# Shaping a minibinder for an iron-only hydrogenase system regulator

The target is a bacterial iron-only hydrogenase system regulator, or possibly one domain of it: MKKSIVVIHMHRRRTAAARVQKALTDYGCIIKTRLGIHDGVLDKCSDEGLILLEVVGAPGETRALEKALKACPGVKTKTVAIPL

The starting design is a 94-residue minibinder: GFNIFLEIPKGEDGNSLIKIFTDDDRLKKFEIKDGKAKEIENKSKSPFDISDVKNYFSQFLNWILEAVKEDDELYELVIEVKKEFYEQFEKLLQ

Co-folded model of the target and the binder:
């Protein structure tokens, strides 16, 4: 098993959030920690969102999660493998 | 596994809501009042101090910063996530 950090940036949170949430639910078994932060409190024009994941799973499972996230319009992801 | 999703909408109802996903894969919603979190859909009498959630995620973010310190781009991104986390959490406690 490998531990990975996955960073998810949504430029248009209101249009992307449902698809992103579905992907996170579908792969919930490999997501050990999730922190989601939405920026919209001080600037009502902002619709950005950030999600940070601790993922522990087989490399194929992590790639499948990444693919599902990258299929979401306006979503960017970055993954870093972490040595245990 | 431990999942938490913190969302603090502004201006909708006068109360802040926090969404927490736990190891049992159930979405739980909490009302935040006077620094305490009480689950909305469970009549449990065990409110918890929201600062414990802050402390947990502060440790998580610091662990990630140490783990990615050699990647300047990712390190700076996690710094921005940490900054936003604290700003949102301070609004929750007001």
């Amino acid at each position: 098993m490998k531990k990975s950090i996955v960073v998810i940036h949504m430029h248009r949170r209101r249009t992307a959030a449902a698809r992103v949430q579905k992907a996170l639910t579908d792969y919930g078994c490999i997501i050990k920690t999730r922190l989601g932060i939405h920026d919209g409190v001080l600037d009502k024009c902002s619709d950005e969102g950030l999600i940070l994941l601790e993922v522990v799973g087989a490399p194929g499972e992590t790639r499948a999660l990444e693919k599902a996230l990258k299929a979401c319009p306006g979503v960017k992801t970055k993954t870093v493998a972490i040595p245990l | 596994g431990f999942n938490i999703f913190l969302e603090i909408p502004k201006g909708e109802d006068g109360n802040s809501l926090i969404k927490i996903f736990t190891d049992d894969d159930r979405l739980k919603k909490f009302e935040i009042k006077d620094g305490k979190a009480k689950e909305i859909e469970n009549k449990s009498k065990s409110p918890f101090d929201i600062s414990d959630v802050k402390n947990y995620f502060s440790q998580f973010l610091n662990w990630i910063l140490e783990a990615v310190k050699e990647d300047d781009e990712l390190y700076e991104l996690v710094i921005e996530v940490k900054k936003e986390f604290y700003e949102q959490f301070e609004k929750l406690l007001q």

The site lies mostly on the target's beta strands. The binder's first strand pairs with the target backbone at R34, while its first two helices cover a largely hydrophobic surface formed by target I5, V7, L35, L50 and L52. Polar target residues, including T33, D39, E54 and K78, complete the site.

Every structure and binding effect here is computed rather than measured. Each mutant is built from the best design so far, the incumbent, and compared with it.

## The N-terminus and first strand

The first mutation, G1S, is predicted to enhance affinity. The binder's terminal glycine only grazes target K32, and serine has no steady contact at all. Farther along, binder I8 gains a backbone hydrogen bond with target G36, so the benefit may be indirect. G1S is carried forward.

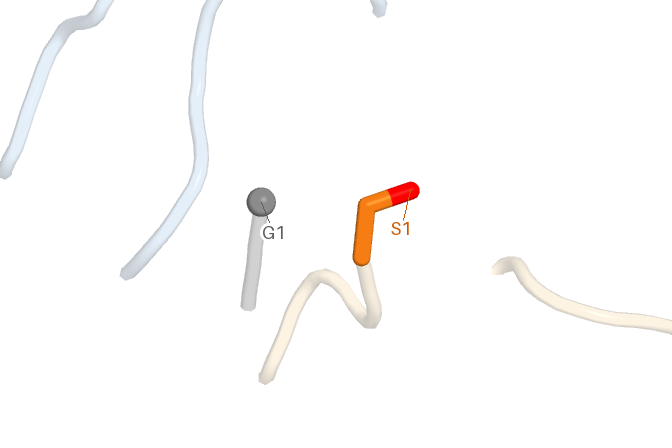
G1S, with the old binder laid onto the new pose, old side chain in gray and new in orange; target residues, blue in close-ups, are too distant to be drawn here. Each close-up shows one of several predicted models, with close polar atoms joined by dashes; the text follows the consensus of the predictions, so the two can differ.

With K10L, the modelled complex weakens. In the binder's first strand, lysine rests against target G40, while leucine touches both D39 and G40. Binder A67 also gains contact with target V80. These added contacts don't explain the decline, and the incumbent stays.

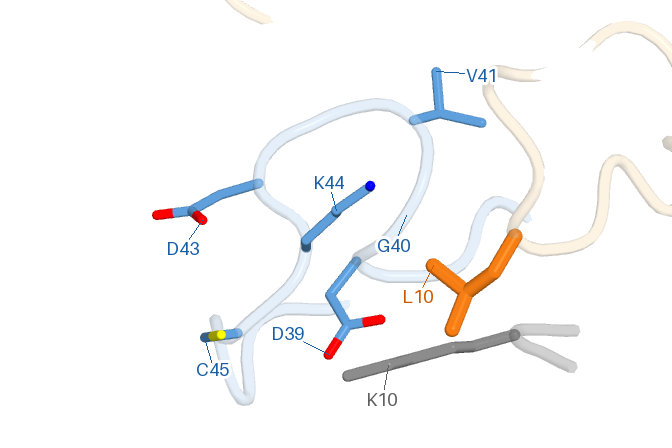
K10L beside target D39, G40, V41 and D43.

Given N3S, the binder is predicted to bind far worse. N3, in the binder's opening loop, hydrogen-bonds to the backbone of target I31 and leans on K32. The mutant cannot be placed reliably on the target, so what the shorter serine does here is unknown. N3 is kept.

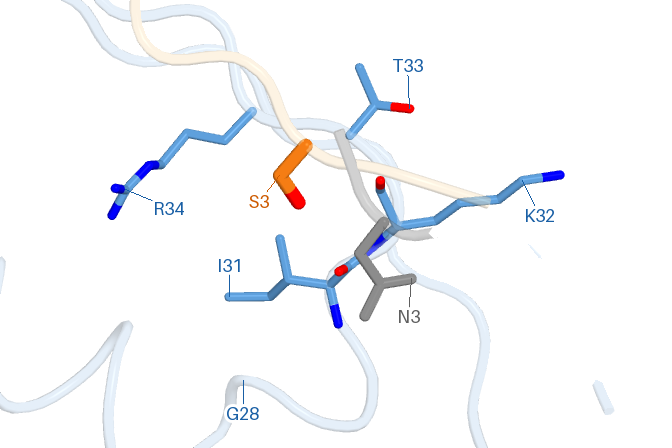
N3S laid onto the earlier design's pose, near target I31, K32 and T33.

## The helices and the strand beside them

The combination of K10S, W63L and V81Y is predicted to reduce affinity. In the incumbent, K10 touches target G40, W63 in the first helix spreads across target K3, I5, E54 and I82, and V81 in the second helix meets target I37. Leucine may cover too little surface, or tyrosine may crowd its neighbors, but the mutant has no dependable bound model to check this against.

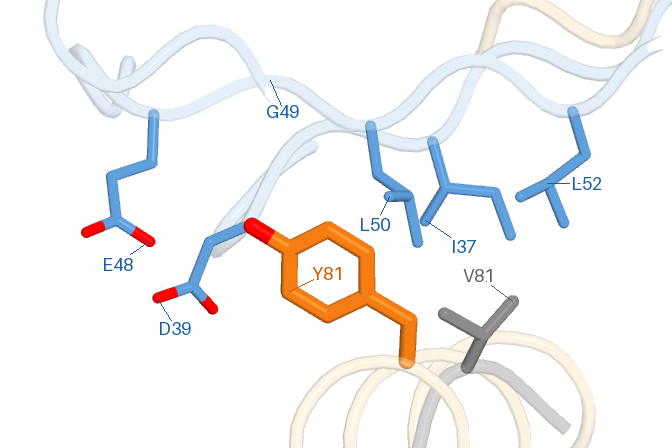
V81Y among target I37, D39, L50 and L52.

With K10D, Y56Q and A67L, the computed complex weakens sharply and its arrangement becomes uncertain. Besides reversing the charge near target G40, this mutant removes the binder tyrosine that both touches and hydrogen-bonds to target T33. It also enlarges a first-helix alanine that just reaches target I5, V80 and I82. Any of these could be responsible.

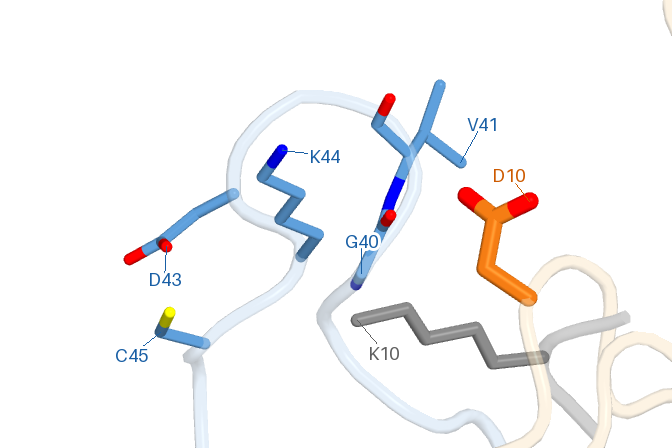
K10D laid onto the earlier design's pose, near target G40, D43 and K44.

A binder carrying K10R, F57L and L74F is expected to bind far worse. Arginine preserves the charge near target G40, but the helix mutations reshape hydrophobic contacts: binder F57 lies against target T33 and L35, and binder L74 against target V7 and K78. Removing one ring and adding another may spoil the fit, though no trustworthy structure emerges.

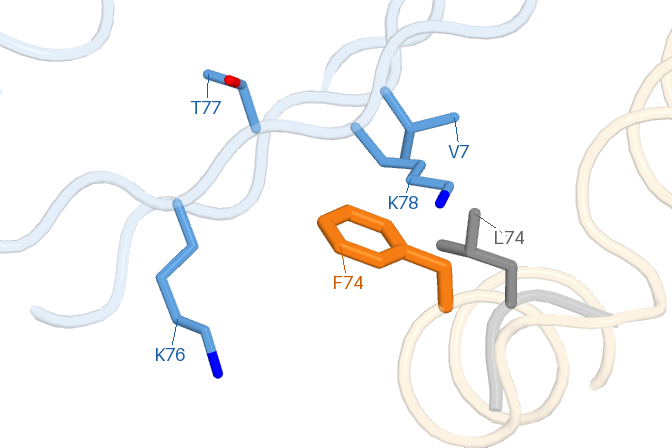
L74F beside target V7, K76, T77 and K78.

Together, N3S, L6V and E7D are predicted to reduce affinity greatly. Binder L6 pairs with the backbone of target R34 and G36 and touches L35, while binder E7 brushes target G36 and H38. The mutant's contacts are unresolved. N3S did similar damage alone, so this says little about the two strand mutations.

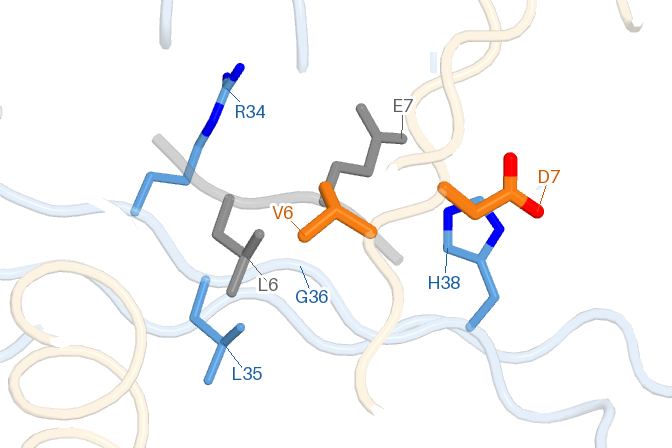
L6V and E7D laid onto the earlier design's pose, along target R34, L35, G36 and H38.

## The hydrophobic face and its rim

Owing to F60Q and L61Y, the modelled complex becomes much weaker, with no well-defined binding mode. Both positions sit in the binder's first helix, where F60 covers target T33, L35, L52, L53 and E54, and L61 meets target L35. A polar amide and a bulky phenol are plausibly poor substitutes on this greasy patch, though their effects can't be separated.

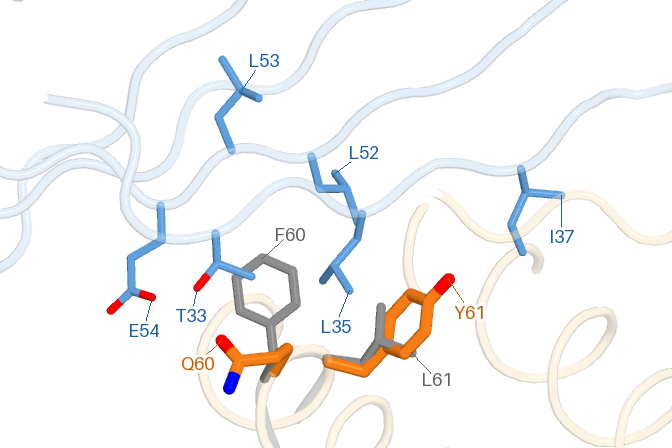
F60Q and L61Y with target T33, L35, I37 and L52.

If the binder is given E84M, it is predicted to bind worse. This second-helix position trades contact with target V41 for contact with I37, and binder F60 loses touch with target L35. Methionine would seem a good partner for isoleucine, but the exchange may unsettle the packing nearby.

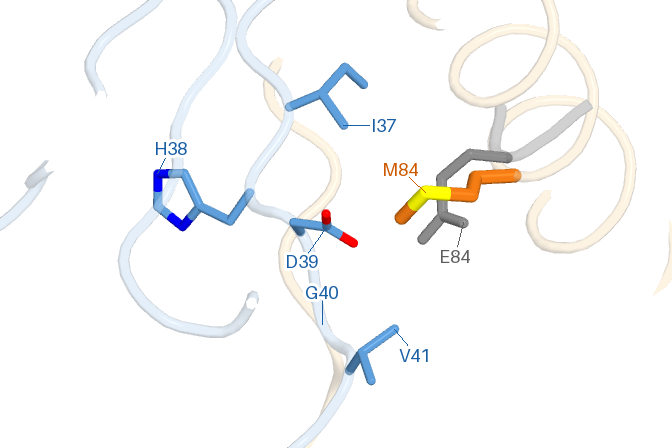
E84M near target I37, D39 and V41.

On its own, L61I is predicted to be a strongly affinity-reducing mutation. Binder L61 nestles against target L35, whereas the isoleucine mutant finds no convincing placement. The two side chains are the same size, which points to shape: isoleucine branches closer to the backbone and is somewhat less comfortable in a helix.

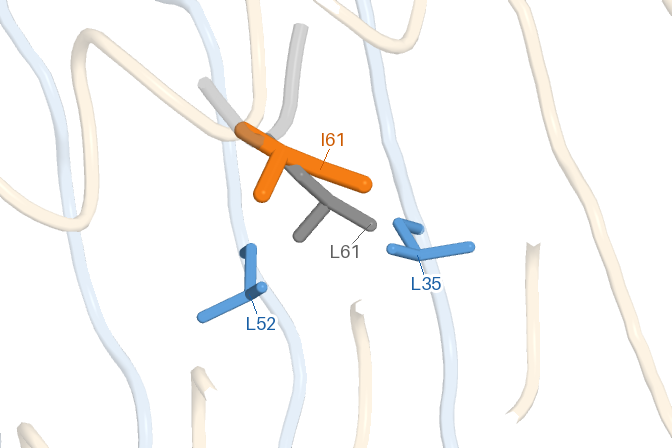
L61I beside target L35 and L52.

With F5N, D71E and L77F, the predicted complex weakens greatly and its geometry is left in doubt. In the incumbent, F5 on the first strand contacts target I31 and R34, loop residue D71 forms a salt bridge with target K78, and L77 in the second helix touches target L50. The lost ring, the longer acid and the added bulk could each contribute.

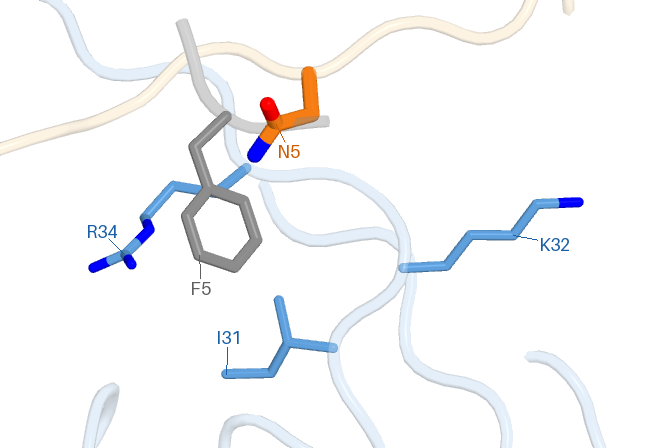
F5N with target I31, K32 and R34.

Given only F5M, the binder is expected to bind worse. Methionine holds on to target R34 but lets go of I31, while binder A67 gains contact with target I82. A flat aromatic ring may suit this spot better than a flexible chain.

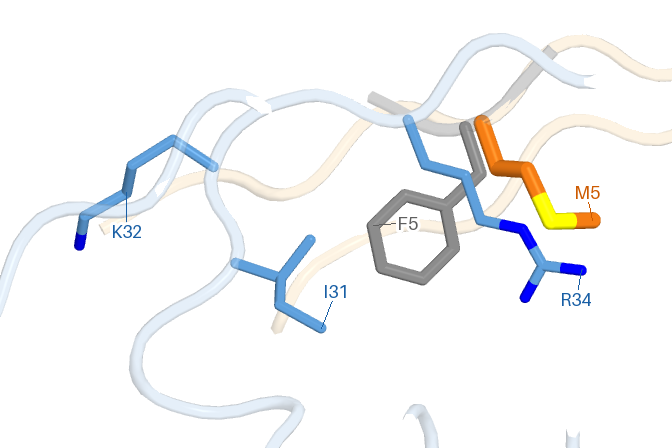
F5M with target I31, K32 and R34.

F60L is computed to cause a large drop in affinity. The binder's phenylalanine spans the sheet from target T33 and L35 to L52, L53 and E54, and with leucine there is no reliable bound structure. Hydrophobicity alone seems insufficient, and the ring's reach probably matters. The incumbent still carries only G1S.

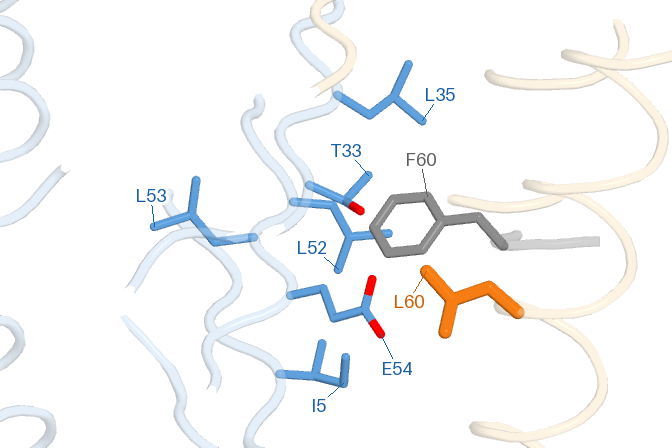
F60L over target T33, L35, L52 and E54.

## Along the paired strands

Owing to P9V and V78T, the modelled complex strengthens greatly. Binder P9 only skims target H38, whereas valine settles against it. On either side, binder I8 gains contact with target I37 and binder K10 gains a backbone hydrogen bond with target H38, although binder F5 and F60 lose their contacts with target I31 and L35, respectively.

Proline lacks a backbone NH and tends to distort strands, so replacing it plausibly lets the pairing extend. Position 78, in the binder's second helix, has no steady target contact before or after, but neither mutation is tested alone. Both are carried forward.

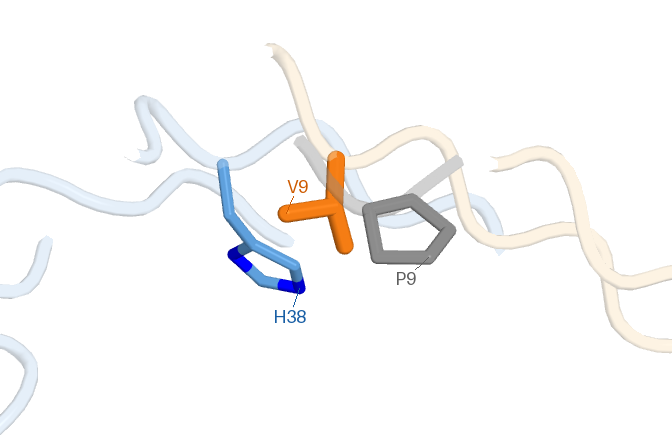
P9V beside target H38.

With L6V and I64V, the binder is expected to bind about as well as before. Binder V6 keeps the backbone bonds to target R34 and G36 and the contact with L35, and V64 in the first helix still meets target I5 and L52. New contacts elsewhere, including a hydrogen bond from binder Y56 to target E54, bring no clear advantage. The smaller side chains seem tolerated, but the incumbent stays.

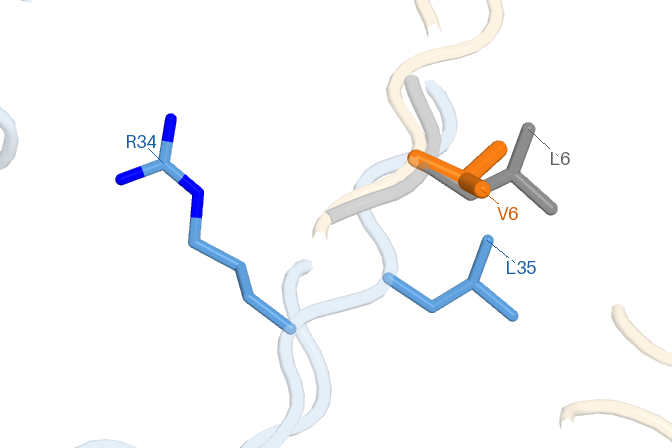
L6V beside target R34 and L35.

The mutant combining L6V, K10L and G11Y has enhanced predicted affinity. Binder V6 again preserves leucine's contacts. L10 keeps lysine's backbone bonds with target H38 and G40 and adds contact with I37, and Y11 reaches target G40 and L42, where glycine had no steady partner. Binder E7 swaps a hydrogen bond to target H38 for a salt bridge with R34, binder F5 and D13 pick up target T33 and L42, and binder I4 loses its backbone bonds with target K32 and R34.

K10L alone lowered predicted affinity earlier, so it may need the extended pairing, or its companions may outweigh its cost. All three mutations join the incumbent.

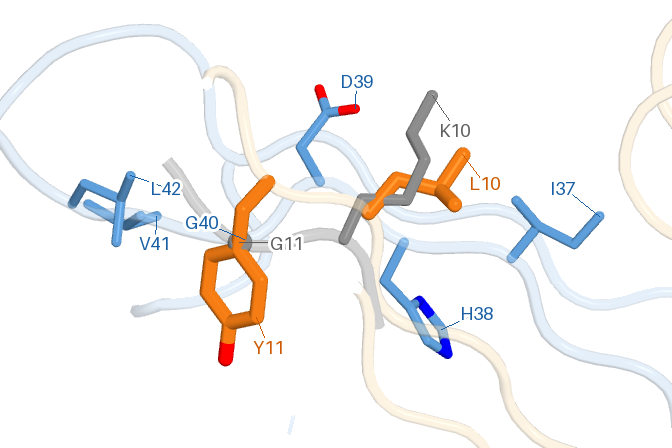
K10L and G11Y along target I37, H38, G40 and L42.

## The first helix and the binder's periphery

With D25K, S44G and L61I, the computed complex weakens. Binder positions 25, in the third strand, and 44, in a loop, have no steady target contact in either form. I61 still touches target L35, and binder I8 gains target I37, but binder F57 loses target R34. The earlier result makes L61I a reasonable suspect, though it is not isolated here.

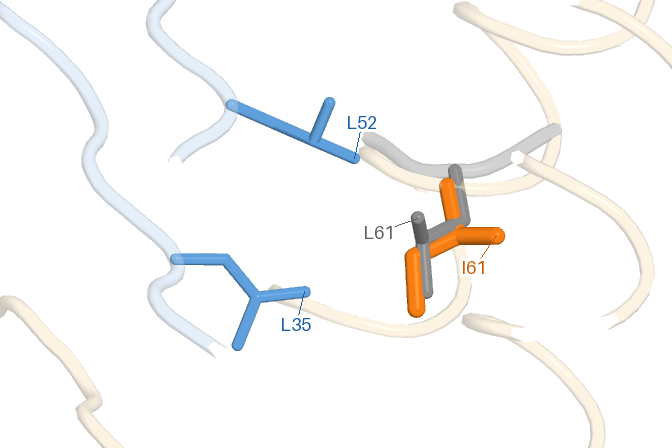
L61I with target L35 and L52.

A binder given F5L, F60S and L61K is expected to bind far worse. The mutations remove the ring lying on target T33 and R34, remove the ring covering target T33 and L52 through E54, and put a charge where leucine met target L35. The new contacts can't be established, but the result fits the earlier sensitivity of all three positions.

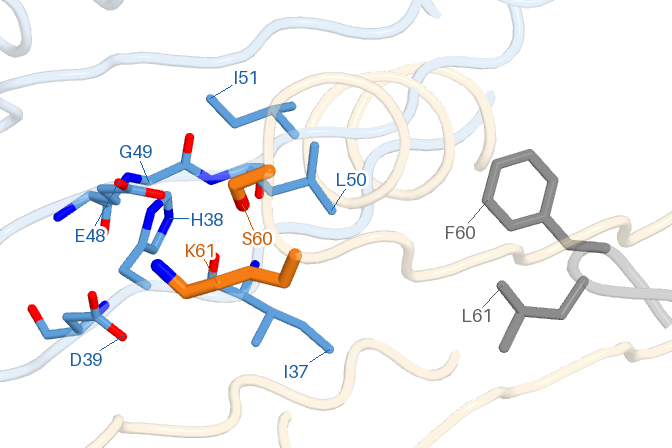
F60S and L61K laid onto the earlier design's pose, with target I37, H38, D39 and L50.

N3S, made in the current incumbent, is predicted to reduce affinity. Here binder N3 simply touches target K32, while serine keeps that contact and adds a hydrogen bond to the backbone of target I31. Binder I8 gains target I37, and binder F5 loses target T33. Since serine can make the I31 bond too, the contacts don't readily explain the repeated preference for asparagine.

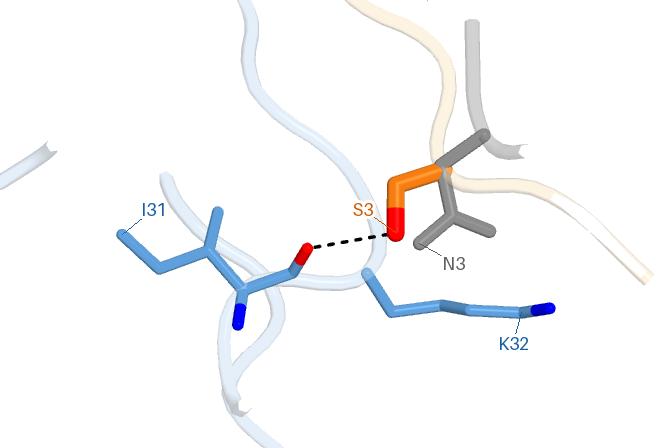
N3S beside target I31 and K32.

## The whole interface

The best design carries G1S, L6V, P9V, K10L, G11Y and V78T. It is predicted to bind far better than the starting design, and its interface is modelled with confidence.

Its sequence is: SFNIFVEIVLYEDGNSLIKIFTDDDRLKKFEIKDGKAKEIENKSKSPFDISDVKNYFSQFLNWILEAVKEDDELYELTIEVKKEFYEQFEKLLQ

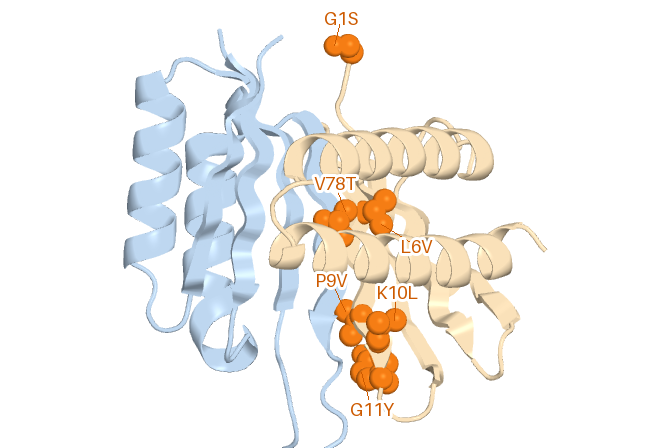
The final complex, with the target in pale blue, the binder in pale orange and side chains that differ from the start as orange spheres.

The predictions favor a binder strand that pairs with the target backbone from R34 through G36 and H38 to G40, using binder positions 6, 8 and 10. Position 6 appears to accept leucine or valine. The best version has valine at 9 against target H38, leucine at 10 against target I37 and tyrosine at 11 against target L42, although each is favored only as part of a combination. At the strand's start, single mutations support serine at 1, asparagine at 3 and phenylalanine at 5.

Over the target's sheet, the predictions favor hydrophobic side chains of particular shapes, most clearly phenylalanine at binder position 60 and leucine at 61. The best design also retains aromatics at 56, 57 and 63, aliphatic residues at 64, 74, 77 and 81, and aspartate at 71 opposite target K78, though these are only varied in groups. Glutamate is preferred to methionine at 84.

The things to avoid, by these predictions, are smaller or polar replacements for the binder's F5 and F60, even conservative changes to its L61, and probably a proline in the pairing strand.